An exposed glutamate, in a loop just past a short helix, marks the binding site on this archaeal PemK/MazF family toxin from a type II toxin-antitoxin system. The binder is an antibody Fv with a heavy chain (HC) and a light chain (LC). All structures and binding effects here are model predictions, and experiments might show otherwise.

Target sequence: MKINYKPNGGGPAKRNPPKQWEVWLADAPFGAEGKKRCPVLVGKRGGMSYAVYEIIPSSLRGGQDVVITDLLRCGLEKPSAVRVRSSASIEMNAFVQKMGDLDQADISKCISAMR

Starting design: VH: EVQLVESGGGLVQPGGSLRLSCAASGFKIRFHNINWVRQAPGKGLEWVGEIGPISQRGTTHYAESVKGRFTISRDDSKNSLYLQMNSLKTEDTAVYYCARLWLSYSWSGDESELKDPWGQGTTVTVSS VL: DIVMTQTPLSLSVTPGQPASISCKSSQSVQYTSTGTVLNWVLQKPGQSPQRLIYEVSNRDSGVPDRFSGSGSGTDFTLKISRVEAEDVGVYYCMQGYDGYTFGQGTKLEIK

Structure prediction before any mutation:
Amino acid sequence: MKINYKPNGGGPAKRNPPKQWEVWLADAPFGAEGKKRCPVLVGKRGGMSYAVYEIIPSSLRGGQDVVITDLLRCGLEKPSAVRVRSSASIEMNAFVQKMGDLDQADISKCISAMR
Amino acid sequence: EVQLVESGGGLVQPGGSLRLSCAASGFKIRFHNINWVRQAPGKGLEWVGEIGPISQRGTTHYAESVKGRFTISRDDSKNSLYLQMNSLKTEDTAVYYCARLWLSYSWSGDESELKDPWGQGTTVTVSS
Amino acid sequence: DIVMTQTPLSLSVTPGQPASISCKSSQSVQYTSTGTVLNWVLQKPGQSPQRLIYEVSNRDSGVPDRFSGSGSGTDFTLKISRVEAEDVGVYYCMQGYDGYTFGQGTKLEIK
Repeated sequence: MKINYKPNGGGPAKRNPPKQWEVWLADAPFGAEGKKRCPVLVGKRGGMSYAVYEIIPSSLRGGQDVVITDLLRCGLEKPSAVRVRSSASIEMNAFVQKMGDLDQADISKCISAMR
Repeated sequence: EVQLVESGGGLVQPGGSLRLSCAASGFKIRFHNINWVRQAPGKGLEWVGEIGPISQRGTTHYAESVKGRFTISRDDSKNSLYLQMNSLKTEDTAVYYCARLWLSYSWSGDESELKDPWGQGTTVTVSS
Repeated sequence: DIVMTQTPLSLSVTPGQPASISCKSSQSVQYTSTGTVLNWVLQKPGQSPQRLIYEVSNRDSGVPDRFSGSGSGTDFTLKISRVEAEDVGVYYCMQGYDGYTFGQGTKLEIK
């Protein structure tokens, strides 16, 4: 089984949809002036939109942020954390490309931190 | 000092094979889409193919003109990728570049992190 | 494949005068509400290509501000406000929306 990845699916009409616990590059409203292009963790889908969580450099994390341990699986080159208490809602056309997937151990930590 | 350096070009007869190498420094290729682009003498740039990051299982894509004949691979331990060219034709004569054509993100907003390096090129000549 | 069409294919410009290069795509290359994978690449004589402008209008580090890019959807323009001798070379637009495709190139020469 091959994972087929493209930045687009042959035009604006189709892409592989983001799935919960995937890591994507997206244009998300985590910038000081609005949207910025950054890695996000995909949360639950709500109709036509998706919850996303900001992924930040580990050097900027606070006590509620979850350190990502399997960076390679996520496609993240630098030490990173998920800001589980800070989410935004974005639509499918804001997702740029899939970077990878959160490892099961890191998923469990995120679930625990979200309680 | 993000760099890409190609090697392995040369003269080869039609129907022959050749393997090009691309060594990267200043970044880790396993996190990026890396591309081969070629330029026939006196002509423009033509995309040849790409290999994706390890998180996407290194999926490859090729231009129709080379599909089935060319294979892109990588060795992450050497931070290098390769272009295996088989069943070469005279129209494959070109300078071959490896390039990072599109960066995935900037961590700090530093514009230098968005740099998309091209190598210096290596020449392949397919002639009888 | 998305076809990228550049006009003109050749420009001869007196130093100090402006230059303008058009690039048209056969379909939209906009991948998000605010993002478009349309880059401009310069190949100077005897050199490898180098990116000048990424995502329509963003200059790479070290690119003079006399270079500017604009456009949306399918129509894009690279402008040089005052051409200098070091600007000689072949300019390519490039889309990265579906695979990668280059325009035919525009050769810029000094009169």

Numbering is sequential along each chain, and residues without an HC or LC label belong to the target. At the start, CDR-H1 meets that glutamate, E77, and the nearby L72. CDR-H3 spans the strands around P39 and reaches K78, while the light chain contacts the region around R37.

## Round 1: LC Y31L and LC G35V

When introduced into the starting design, LC Y31L and LC G35V improve predicted binding. In CDR-L1, LC Y31 hydrogen-bonds to R37 and rests against V96, whereas the leucine lies against G10. LC G35 only grazes R37, and the valine extends this light contact to D27 and V96. The binder shifts, and LC T34 gains a hydrogen bond to D27. Neither substitution can be credited alone, and both enter the baseline, the best design so far.

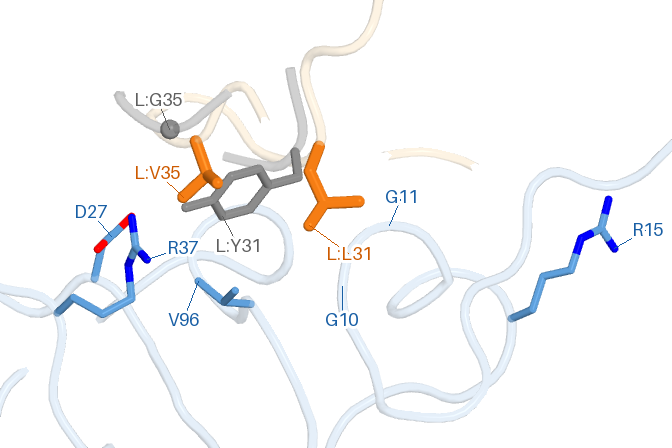
LC Y31L and LC G35V near G10, D27, R37 and V96, with old side chains gray, new ones orange and target residues blue. In every panel, a dashed line is a polar contact in that particular model; the description keeps to bonds found in a majority of the models.

## Round 2: HC I54V

Once HC I54V is introduced, the modelled interaction strengthens. This CDR-H2 residue sits against the helical L72 before and after, and elsewhere LC L31 picks up V96. The smaller branched side chain may let the surfaces settle together, although the local contacts do not explain the gain. The valine is kept.

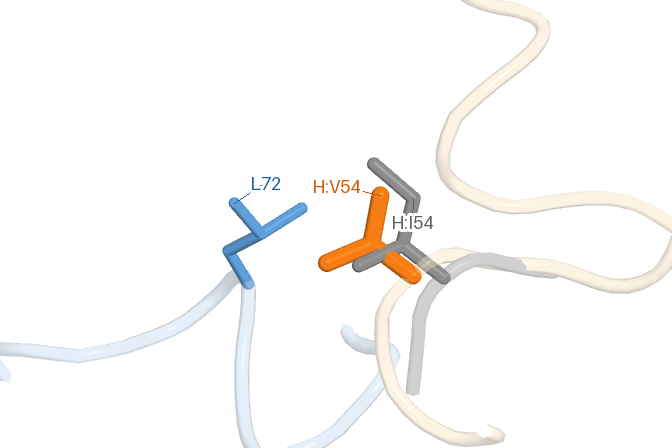
HC I54V beside target L72.

## Round 3: HC S108G

With HC S108G in the binder, predicted affinity roughly holds. Neither serine nor glycine makes a lasting target contact from this CDR-H3 position. The pose moves, parting HC Y105 from M99 and LC L31 from V96 at no evident net cost. The baseline is unchanged.

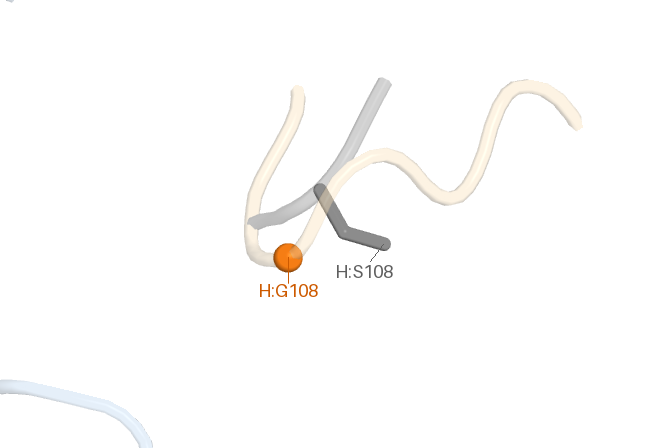
HC S108G, with no target residue near enough to draw.

## Round 4: HC S108G and HC E113Y

With HC S108G and HC E113Y, the binder is predicted to bind more tightly. HC E113 in CDR-H3 forms a salt bridge with K78, while the tyrosine hydrogen-bonds to E77. HC D110 takes over the salt bridge, and HC W107 gains a hydrogen bond to the I55 backbone. The glycine only brushes P57, and HC Y105 loses M99. Since the glycine alone changes little, the tyrosine probably drives the gain, though the two may cooperate. Both are carried forward.

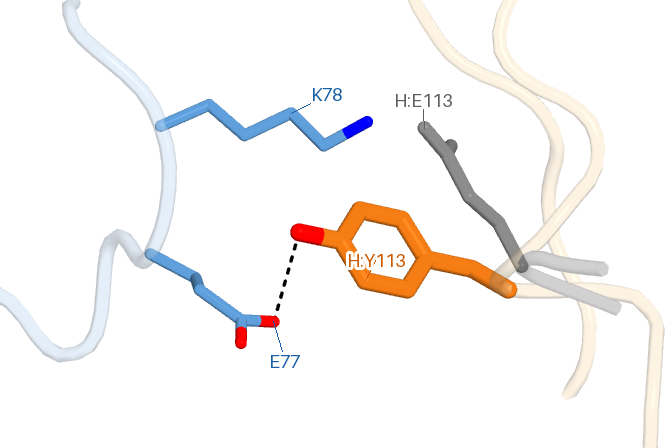
HC E113Y with target E77 and K78.

## Round 5: HC F31H

HC F31H severely impairs predicted binding. The CDR-H1 phenylalanine covers L72, G75, L76 and E77, where the helix runs into the loop, but histidine retains only E77. Its smaller, more polar ring is probably a poor match for this leucine-lined surface. The baseline keeps phenylalanine.

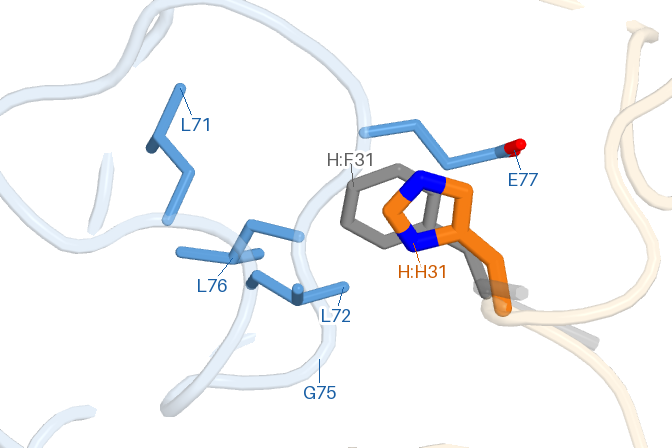
HC F31H among target L71, L72, G75, L76 and E77.

## Round 6: HC W102M

The HC W102M variant is computed to bind more strongly than the baseline. The CDR-H3 tryptophan leans on Q97, whereas methionine has no persistent target contact. As the binder repositions, HC S112 hydrogen-bonds to K78 and LC L31 meets G11, while LC V35 loses its packing with V96. The benefit seems indirect, with a slimmer, flexible side chain allowing a better fit elsewhere. Methionine joins the baseline.

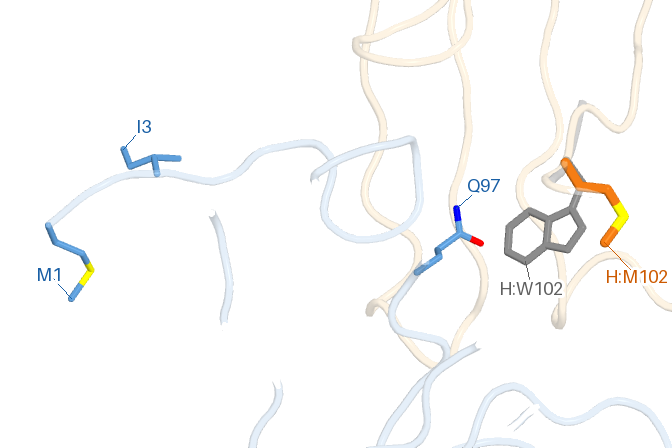
HC W102M with target M1, I3 and Q97.

## Round 7: HC Q56Y and HC Y105Q

When introduced together, HC Q56Y and HC Y105Q greatly impair predicted binding. In the baseline, HC Q56 in CDR-H2 touches N8 and hydrogen-bonds to the M99 backbone, and HC Y105 in CDR-H3 lies across L25, R37 and P39. The variant cannot be placed reliably on the target, so its contacts are unknown and neither substitution can be singled out. Both are discarded.

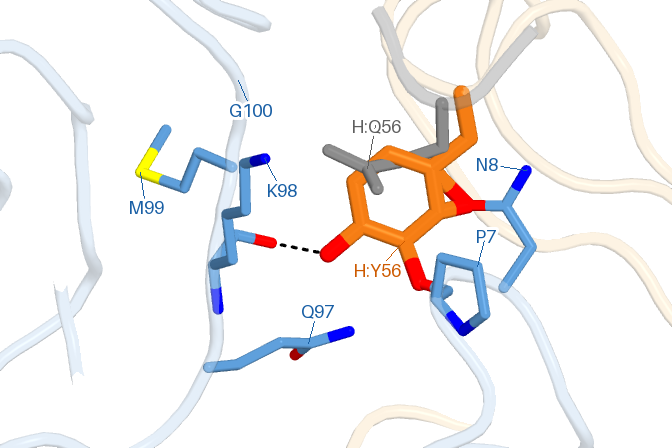
HC Q56Y with target N8, Q97, K98 and M99.

## Round 8: HC Y113W

Once HC Y113W is introduced, the predicted interaction weakens. Tryptophan stays against K78 but lacks the hydrogen bond to E77. HC W107 also loses its hold on I55 and S80, although HC S106 gains a backbone hydrogen bond with R37. The larger ring apparently cannot place a donor where the tyrosine hydroxyl sits. Tyrosine is retained.

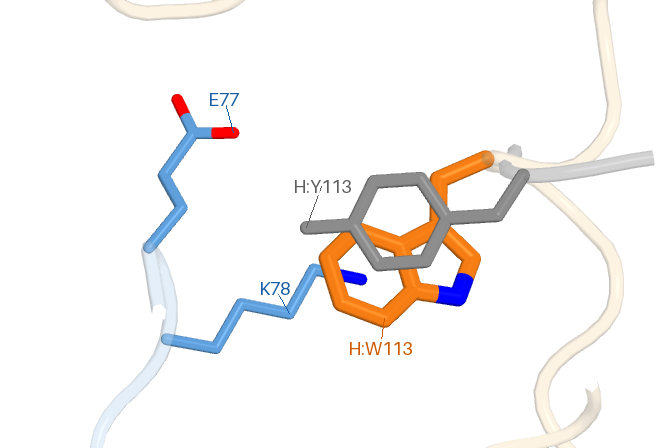
HC Y113W beside target E77 and K78.

## Round 9: HC Y105N

When HC Y105N is put into the binder, predicted affinity falls sharply. Asparagine still meets L25 and R37 but no longer reaches P39. The pose changes, breaking the hydrogen bonds from HC Q56 to M99 and HC S112 to K78, and HC W107 stops packing against I55. A short amide probably cannot fill the space that the ring occupies on these strands. The baseline stands.

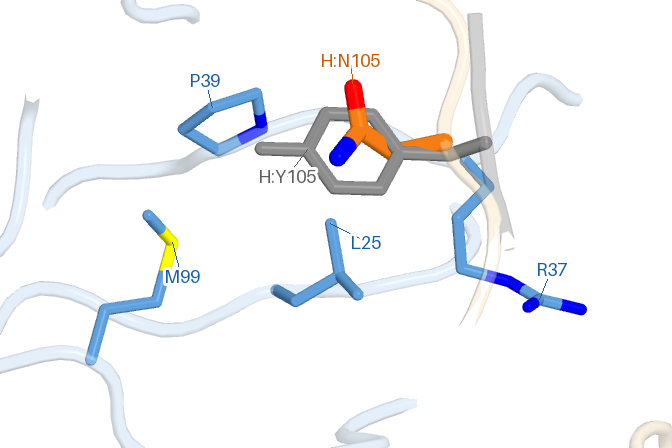
HC Y105N with target L25, R37, P39 and M99.

## Round 10: HC Y113F

With HC Y113F, the binder appears to bind less tightly in the model. The ring remains against K78, but the hydrogen bond to E77 disappears with the hydroxyl, and HC S112 loses its bond to K78. Together with the tryptophan result, this suggests that the position needs a well-placed donor as well as a ring. The substitution is dropped.

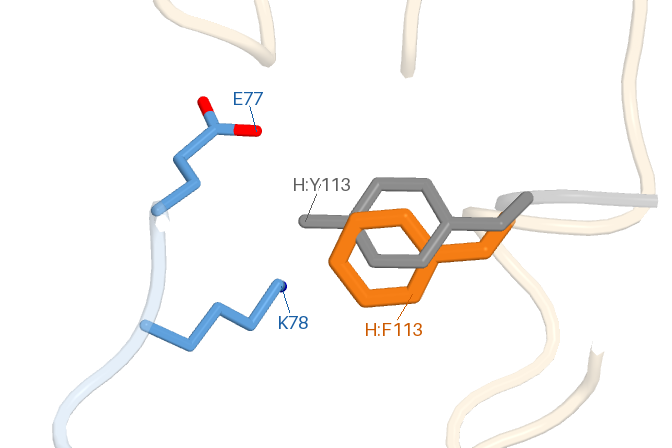
HC Y113F next to target E77 and K78.

## Round 11: HC L103P

HC L103P impairs computed binding. The CDR-H3 leucine contacts Q97, and proline adds L25 and V96, yet the hydrogen bonds from HC S112 to K78 and LC S33 to N93 are lost. Proline restricts the backbone and removes its amide hydrogen, which may cost more than the added packing returns. Leucine stays.

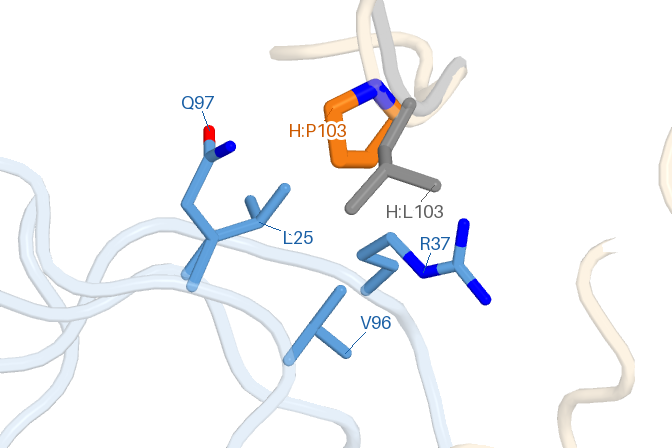
HC L103P among target L25, R37, V96 and Q97.

## Round 12: HC Y105F

The HC Y105F variant is predicted to bind less strongly than the baseline. Phenylalanine preserves the packing with L25, R37 and P39, which may be why it costs less than asparagine. However, HC Q56, HC S112 and HC Y113 lose their hydrogen bonds to the target, while LC Y97 gains contacts with G9 and G10. The tyrosine hydroxyl has no evident target partner, so its contribution may be indirect. The baseline keeps tyrosine.

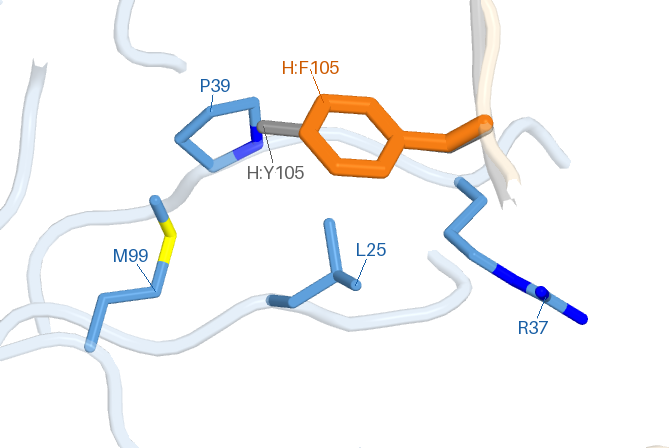
HC Y105F near target L25, R37, P39 and M99.

## Round 13: HC R30Q

When introduced into the baseline, HC R30Q has essentially no effect on predicted binding. Both residues rest against L72 from CDR-H1, suggesting that the aliphatic part of the side chain makes the contact and the charge matters little. The substitution is not adopted.

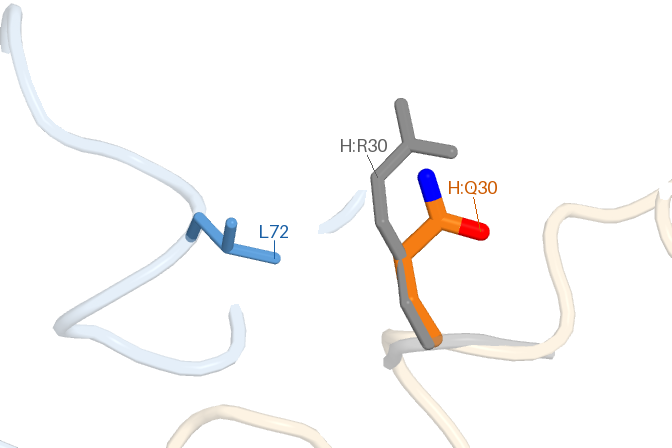
HC R30Q beside target L72.

## Round 14: HC Q56Y and HC W107V

Once HC Q56Y and HC W107V are introduced, the modelled interaction weakens. HC Y56 leaves N8 for I3, Y5, K98 and M99, and bonds to the backbone of K98 instead of M99. In CDR-H3, valine keeps P39, I56 and P57 but gives up the tryptophan's contacts with I55, K78 and S80. The binder moves, gaining backbone hydrogen bonds from HC S106 to R37 and HC G108 to K36, while LC L31 leaves G11. Loss of the broad indole is a plausible cause, but it is not tested alone. Neither substitution is kept.

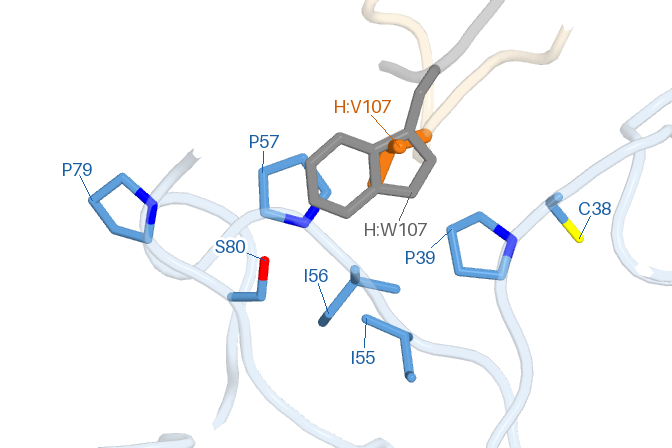
HC W107V with target P39, I55, I56, P57 and S80.

## Round 15: HC Q56L and HC L103E

With HC Q56L and HC L103E in the binder, expected affinity falls steeply. HC L56 lies against K98 and M99 instead of N8, and its side chain cannot hydrogen-bond to the M99 backbone. HC E103 leaves Q97 and finds no stable partner. The pose shifts, and HC S104, HC S112 and LC S33 lose their hydrogen bonds to R37, K78 and N93, respectively. The lost amide, the new charge or both could be responsible. The baseline is unchanged.

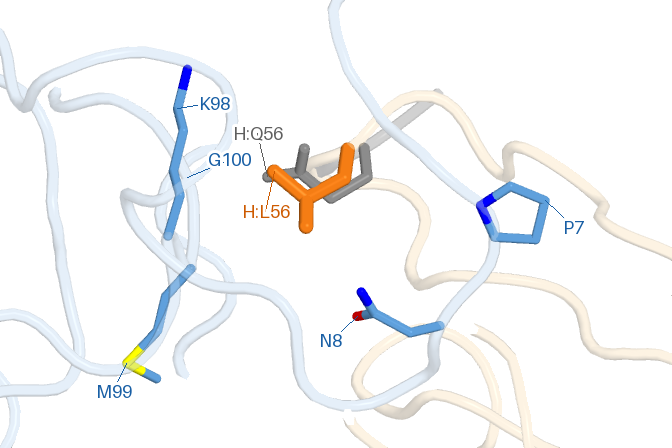
HC Q56L near target N8, K98 and M99.

## Final design and target preferences

The best design is the round 6 variant, which carries LC Y31L, LC G35V, HC I54V, HC W102M, HC S108G and HC E113Y. It is predicted to bind far better than the starting design, with a confidently modelled interface.

Final design: VH: EVQLVESGGGLVQPGGSLRLSCAASGFKIRFHNINWVRQAPGKGLEWVGEIGPVSQRGTTHYAESVKGRFTISRDDSKNSLYLQMNSLKTEDTAVYYCARLMLSYSWGGDESYLKDPWGQGTTVTVSS VL: DIVMTQTPLSLSVTPGQPASISCKSSQSVQLTSTVTVLNWVLQKPGQSPQRLIYEVSNRDSGVPDRFSGSGSGTDFTLKISRVEAEDVGVYYCMQGYDGYTFGQGTKLEIK

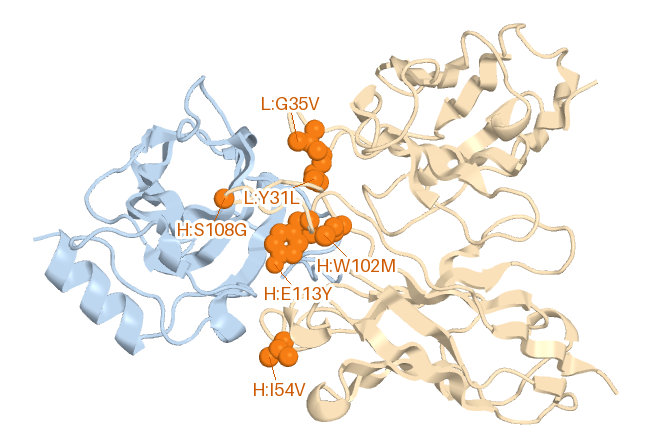
The final complex, with the target pale blue, the binder pale orange and side chains that differ from the start as orange spheres.

The predictions favor an interface carried by heavy-chain aromatics: HC F31 on the surface from L72 to E77, HC Y105 across L25, R37 and P39, and HC Y113 against K78 with its hydroxyl bonded to E77. HC W107 spans P39, I55 to P57, K78 and S80, and HC Q56 bonds to the M99 backbone, although both are varied only in paired substitutions. Polar partners meet the target's basic residues, with HC D110 and HC S112 at K78, HC E50 at K6 and LC E55 at R37.

Smaller hydrophobic side chains are favored at HC 54 and HC 102, as is the pairing of LC L31 with LC V35, while HC 30 accepts arginine or glutamine. The predictions disfavor smaller polar residues at HC 31 and HC 105, removal of the hydroxyl at HC 105 or HC 113, tryptophan at HC 113 and proline at HC 103. Extra packing is not expected to help when it comes at the expense of the surrounding hydrogen bonds.